The target is bacterial single-stranded DNA-binding protein, with this sequence: MRGLNKVMLIGHLGKDPEVPQLSNSTNKLAKFPLATSESYKDKSGQLITQTEWHNVVIWGNLADIASNYLKKGSHVYVEGKIRTRSYDKDGQKMWFTEIVADSFQMLDKKSDNEGGSNYDSEPQGQMSSQQSDVSNKNDDDDLPF

Our starting design is a 63-residue minibinder: SEAEFRRRADAIADRAFAQFLRESNGNANPWMSFIQRWVKRRGGLSPREIDLVQDEVFERLIS

Computed backbone of the complex, before any changes:
């Protein structure tokens, strides 16, 4: 029997992606904090904004794309799955809940840039590129959104 | 000087990280919220210093 483990987030990066050096360099990794925010008015009518931080991790060729295109403040859609890992830090067992991204899409609107680019994480060997995932790549960069 | 600036930022990051570990109870997830609140409560940090402290804490957590 299979369950469902799906997370979908829209938010902004809090820092540039960190790209740790791995001892066997055939598998790439990128990590960044992503902020999602919600607002509501309290009983007095004051606007209250609540921000939740998510720890996003990306493996493989998608990690290279993230490190090249994303920076602090980038607006993205991320989807993937939740994972919790543990490790030792200074003699203390720590646990860390991460969003393991399967894909992301840039949502920043820039003049002369194409609209959002959709990048997928695939089992080994596939590179997602803007050629295959961009809905209008020729010379039409005035698309809405 | 730049060397003095970096030594100061490193010392501040040491204190922030140590306090985070003491308060975390093993939970690393809220590190960004913690650091944002910690630097605001401490005061006296330039935007550049705040950025360096956040970077240093993040690096220590993921390494």
């Amino acid at each position: 029997m299979r369950g469902l483990n799906k997370v979908m987030l829209i938010g902004h990066l809090g820092k540039d992606p960190e790209v740790p050096q791995l001892s066997n360099s055939t598998n790439k990794l990128a990590k960044f904090p992503l902020a999602t925010s919600e607002s509501y008015k309290d009983k007095s009518g004051q606007l209250i904004t609540q921000t939740e931080w998510h720890n996003v991790v990306i493996w493989g060729n998608l990690a290279d794309i993230a490190s090249n295109y994303l920076k602090k403040g980038s607006h993205v859609y991320v989807e993937g799955k939740i994972r919790t890992r543990s490790y030792d830090k200074d003699g203390q067992k720590m646990w860390f809940t991460e969003i393991v991204a399967d894909s992301f899409q840039m949502l920043d609107k820039k003049s002369d840039n194409e609209g959002g680019s959709n990048y997928d994480s695939e089992p080994q060997g596939q590179m997602s590129s803007q050629q295959s995932d961009v809905s209008n790549k020729n010379d039409d960069d005035d698309l809405p959104f | 000087s730049e060397a003095e600036f970096r030594r100061r930022a490193d010392a501040i990051a040491d204190r922030a990280f140590a306090q985070f570990l003491r308060e975390s109870n093993g939970n690393a997830n809220p590190w960004m919220s913690f650091i944002q609140r910690w630097v605001k409560r401490r005061g006296g940090l330039s935007p550049r210093e705040i950025d360096l402290v956040q970077d240093e804490v993040f690096e220590r957590l993921i390494s």

Every structure and every verdict on binding here comes from prediction, and none has been measured.

We begin by changing the binder from E to R at position 59, in helix 3. This is expected to help. The glutamate has no steady partner, whereas the arginine lies against the target's E18 and forms a salt bridge with it, so complementary charge is the likely benefit. The binder's L61 also gains contact with target F96. This variant becomes the incumbent, the best design so far, on which we build.

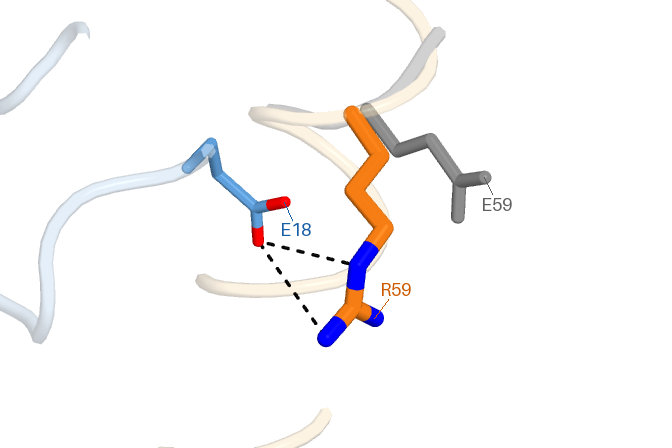
E to R at position 59, with the old side chain in gray, the new one in orange and the target's E18 in blue. Dashes in these pictures mark polar contacts in a single prediction; some don't hold up in repeat predictions, and the text doesn't count them.

The second trial pairs two mutations in helix 3, D to P at position 51 and F to Y at position 58. Together they are expected to hurt badly. In the incumbent, D51 forms a salt bridge with target K72, and F58 nestles among the target's E18, K31, F32 and P33. The variant cannot be placed reliably on the target. Proline removes a charge and may strain the helix, while tyrosine adds a hydroxyl to a snug site, so either could be responsible. We keep neither.

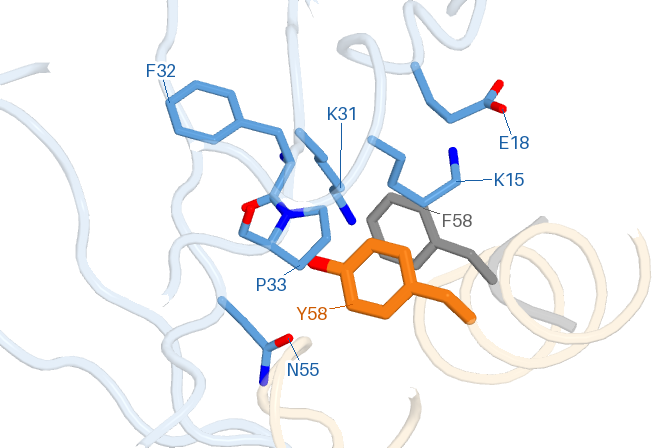
F to Y at position 58, overlaid on the incumbent's pose beside target K31, F32 and P33.

Now take G to S at position 26, in the loop after helix 1, together with D to P at position 51. This pair is also expected to hurt greatly, and we drop it. The incumbent's G26 makes a backbone-to-backbone hydrogen bond with target W95, but the variant yields no trustworthy complex. Suspicion falls on the proline shared with the previous trial, though serine might also disturb a turn that suits glycine.

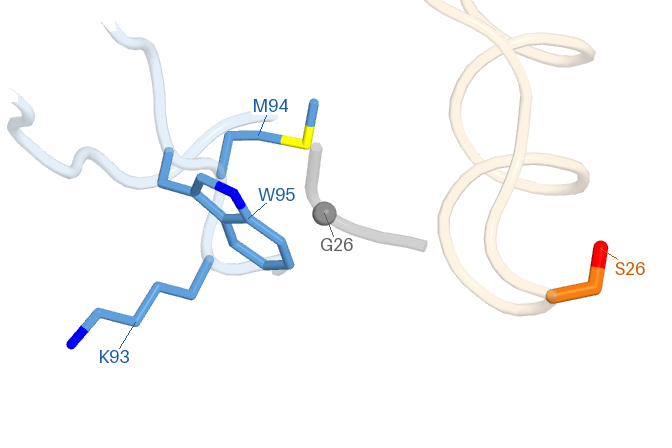
G to S at position 26, overlaid on the incumbent's pose near target K93, M94 and W95.

Next comes L to V at position 61, in helix 3. The mutation is expected to help, so V61 joins R59 in the incumbent. Both residues touch target F96 and hydrogen-bond through their backbone to target Y87, and the binder's S63 actually loses a hydrogen bond to target K89. The contacts do not explain this gain.

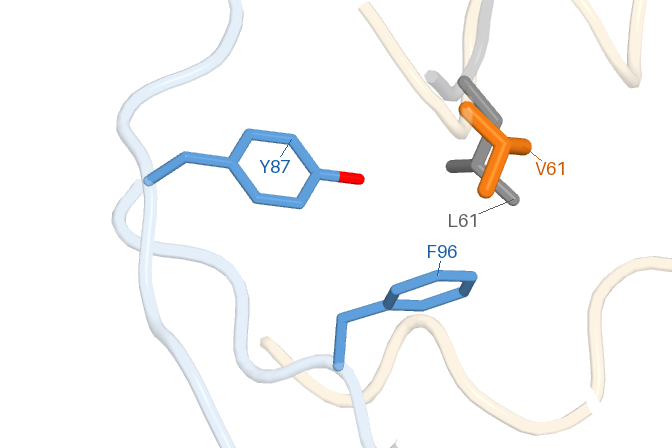
L to V at position 61, with target Y87 and F96.

Back in the loop, we try A to N at position 28, which is expected to hurt severely. Asparagine keeps alanine's backbone bond to target W95 and its contact with F96, and even adds a hydrogen bond to target Y87. In the binder's helix 1, however, F17 loses target K89, and L21 loses both K89 and D90. Accommodating a polar group here may cost packing nearby. The incumbent stands.

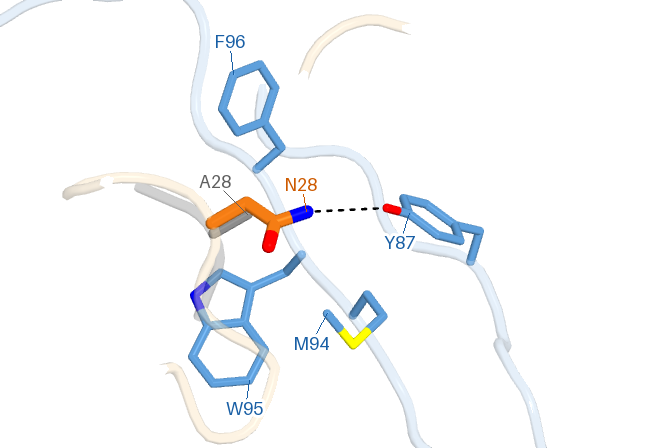
A to N at position 28, with target Y87, M94, W95 and F96.

What about its neighbor, N to Y at position 29? This is expected to hurt a great deal. N29 rests against target F96 and T97 and hydrogen-bonds to both the backbone and the side chain of T97. With tyrosine, no convincing arrangement emerges, probably because a large ring cannot reproduce the small amide's bonding geometry. We keep asparagine.

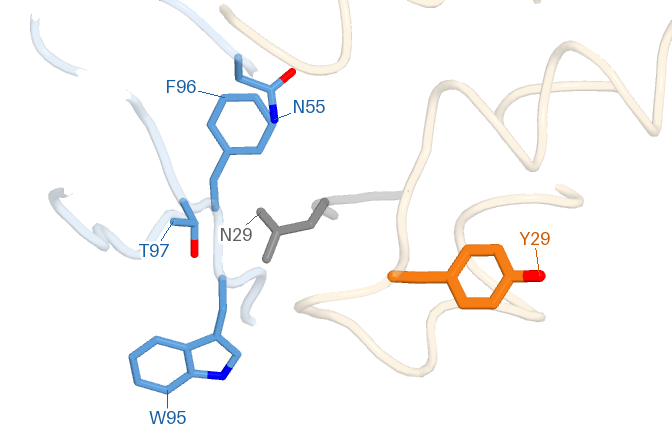
N to Y at position 29, overlaid on the incumbent's pose near target N55, F96 and T97.

The seventh trial is Q to Y at position 54, in helix 3, and it too is expected to hurt badly. Glutamine lies along target K15 and hydrogen-bonds to it. Tyrosine still touches K15 and reaches target F145, but that hydrogen bond disappears, as does the one between the binder's D51 backbone and K15. This lysine seems to need polar partners more than bulk, so Q54 stays.

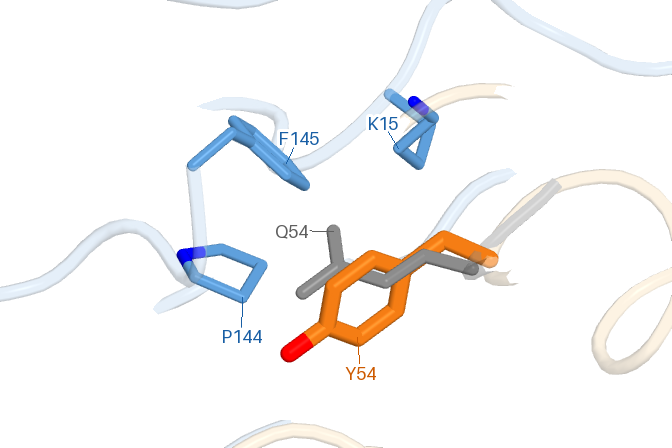
Q to Y at position 54, with target K15, P144 and F145.

We then combine Q to D at position 36, in helix 2, with V to L at position 61. The combination is expected to hurt and is set aside. Q36 leans on target W53 and hydrogen-bonds to it, while the shorter aspartate only grazes target P144 and F145. Leucine keeps valine's contacts, and the binder's S63 regains its bond to target K89. Losing W53 is a plausible cost, but we have also undone a favorable mutation, so the aspartate's share is unclear.

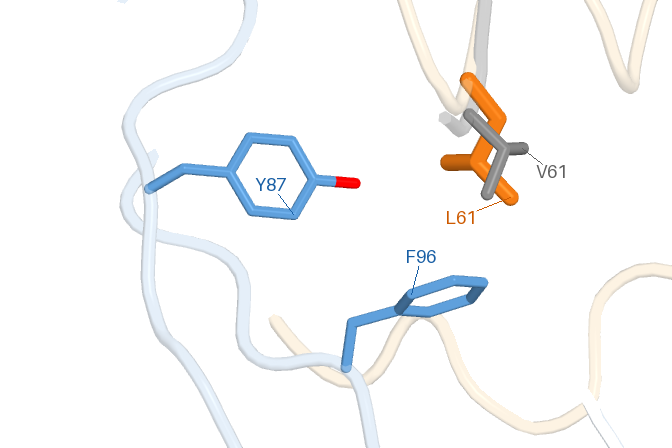
V to L at position 61, with target Y87 and F96.

Another pair sits in the loop: A to L at position 28 and P to Q at position 30. These are expected to help greatly. Leucine preserves the backbone bond to target W95 and the contact with F96, and extends to target M94. Glutamine brushes target E52 and W53, where proline had no steady partner. The binder's N29 gains a backbone hydrogen bond to target N55, although its L21, S24 and R60 lose contacts with target D90, Q92 and K89, respectively. Fuller hydrophobic packing and a loop freed from proline could both contribute, and this trial cannot separate them. Both mutations enter the incumbent.

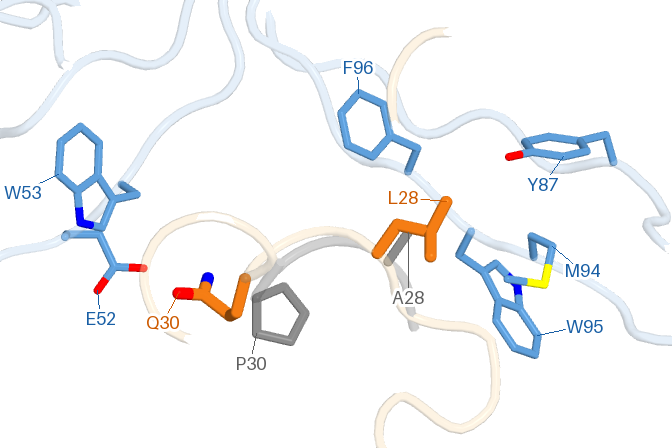
A to L at position 28 and P to Q at position 30, with target E52, W53, M94, W95 and F96.

Suppose we now go from R to E at position 59. That reversal is expected to hurt severely. The salt bridge to target E18 gives way to two negative charges close together, which supports our reading that charge matters here. Arginine remains.

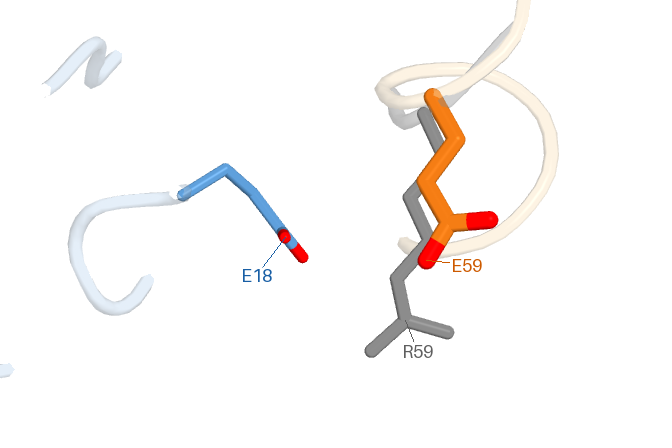
R to E at position 59, with target E18.

Staying in helix 3, we try D to S at position 51 with I to L at position 62. The pair is expected to hurt a great deal. Serine still hydrogen-bonds to target K15, but the aspartate's salt bridges to K15 and K72 are gone. Leucine keeps target K31, adding a backbone bond to it, and trades isoleucine's contacts with target E18 and P20 for F96. The lost charge is a reasonable suspect, though the shifted packing may matter too. Neither mutation is retained.

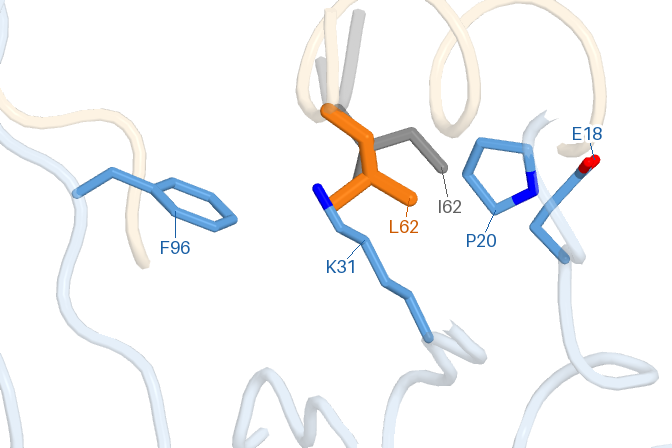
I to L at position 62, with target E18, P20, K31 and F96.

The twelfth trial takes V to L at position 61 on its own. It is expected to hurt, so valine stays. Either residue touches target F96, but with leucine the binder's N29 loses its bond to target N55, its M32 exchanges target G14 for P33, and its F58 loses target K15. Perhaps the longer side chain changes how the whole binder sits.

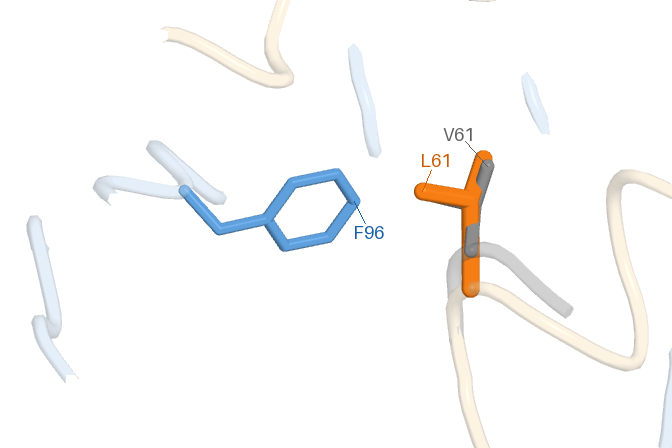
V to L at position 61, with target F96.

Returning to the loop, we make G to F at position 26 and N to I at position 29. This is expected to hurt badly. The incumbent uses these positions to hydrogen-bond to target W95, N55 and T97, and the variant finds no dependable placement. Isoleucine lacks the amide, and phenylalanine may resist the backbone shape glycine allows. Either could explain the result, and we discard both.

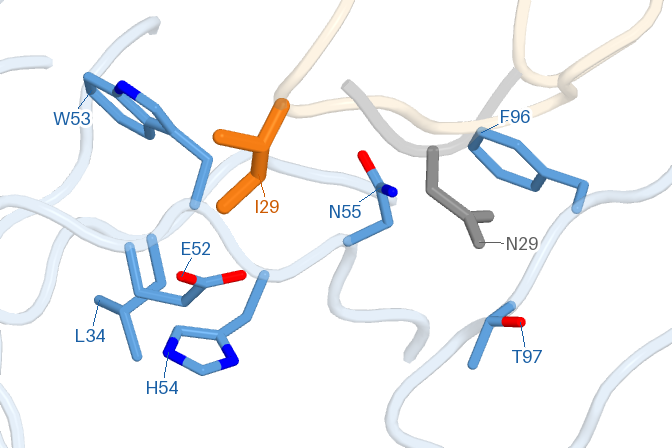
N to I at position 29, overlaid on the incumbent's pose near target N55, F96 and T97.

In the same loop, N to D at position 27 is expected to hurt. Both residues only skim target W95, so the local contacts offer little explanation. Elsewhere, the binder's N29 loses its bond to target N55 and its W31 loses target F96, suggesting that the added charge acts indirectly. The incumbent is unchanged.

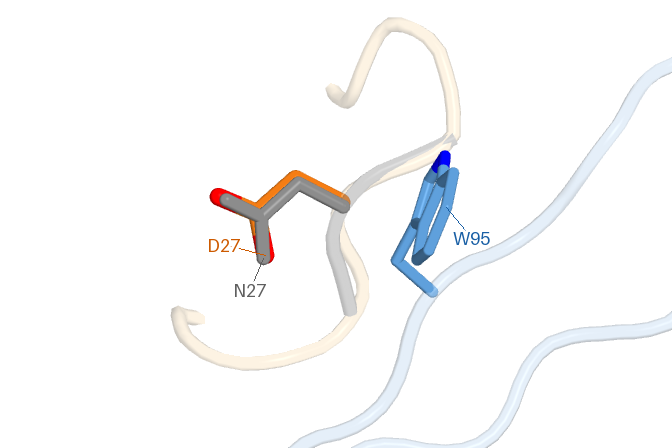
N to D at position 27, with target W95.

Consider N to F at position 25, also in the loop. This mutation is expected to hurt greatly and is not kept. N25 makes only glancing contact with target Q92 and W95, yet the variant gives no reliable complex. Such light contacts do not account for that, though asparagine may support the loop's shape.

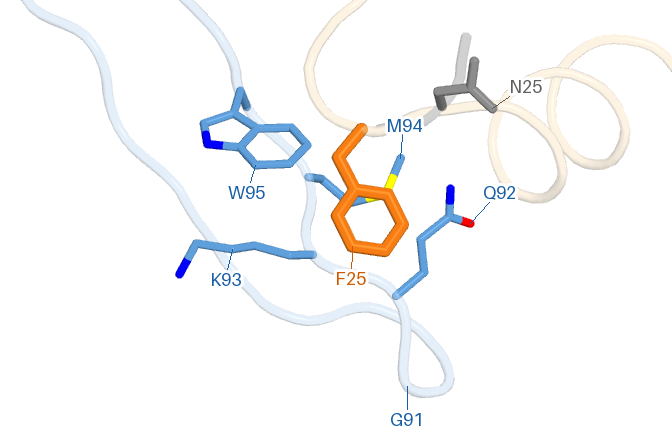
N to F at position 25, overlaid on the incumbent's pose near target Q92 and W95.

Moving to helix 2, we try W to L at position 31, which is expected to hurt severely. Tryptophan lies against target P33 and F96 and hydrogen-bonds to target N55. The leucine variant cannot be positioned with confidence, plausibly because it supplies neither the broad ring nor its hydrogen-bond donor. We keep tryptophan.

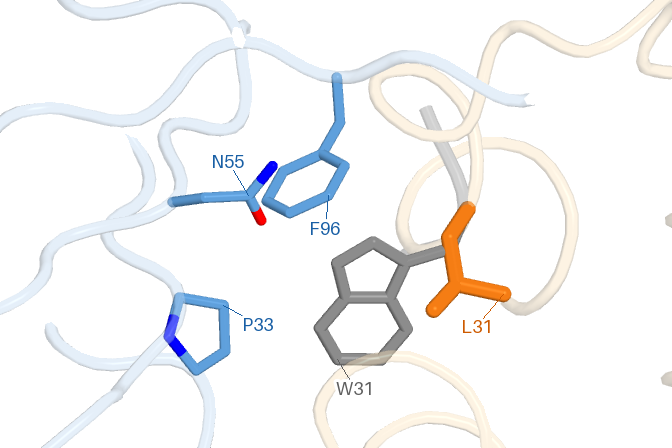
W to L at position 31, overlaid on the incumbent's pose with target P33, N55 and F96.

The best design overall is therefore the incumbent from the ninth trial, predicted to bind far better than the start. It carries A to L at position 28, P to Q at position 30, E to R at position 59 and L to V at position 61.

Here is its sequence: SEAEFRRRADAIADRAFAQFLRESNGNLNQWMSFIQRWVKRRGGLSPREIDLVQDEVFRRVIS

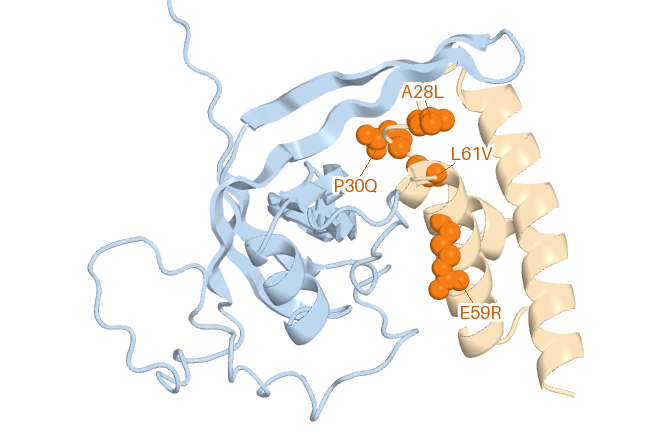
The whole final complex, with the target in pale blue, the binder in pale orange and the side chains that differ from the start as orange spheres.

So what does this target want from a binder? The predictions favor a loop that hydrogen-bonds along the target strand from M94 to T97, with glycine at binder position 26, a nonpolar residue at 28 and asparagine at 29. Leucine at 28 does best, though it is tested only alongside glutamine at 30. In helix 2, they favor tryptophan at 31 against target P33, N55 and F96, while the binder's M32 and Q36 cover target W53.

In helix 3, the favored design answers the target's charges, with aspartates at 51 and 55 and glutamine at 54 around target K15, the first also reaching K72, and arginine at 59 opposite target E18. The binder's F58, compact V61 and I62 supply the nonpolar packing.

The predictions argue against an acid at 27 or 59, asparagine at 28, leucine at 31 or 61, and aromatic rings in place of the amides at 25, 29 and 54. Replacing G26 or D51 also looks risky, though neither is changed alone.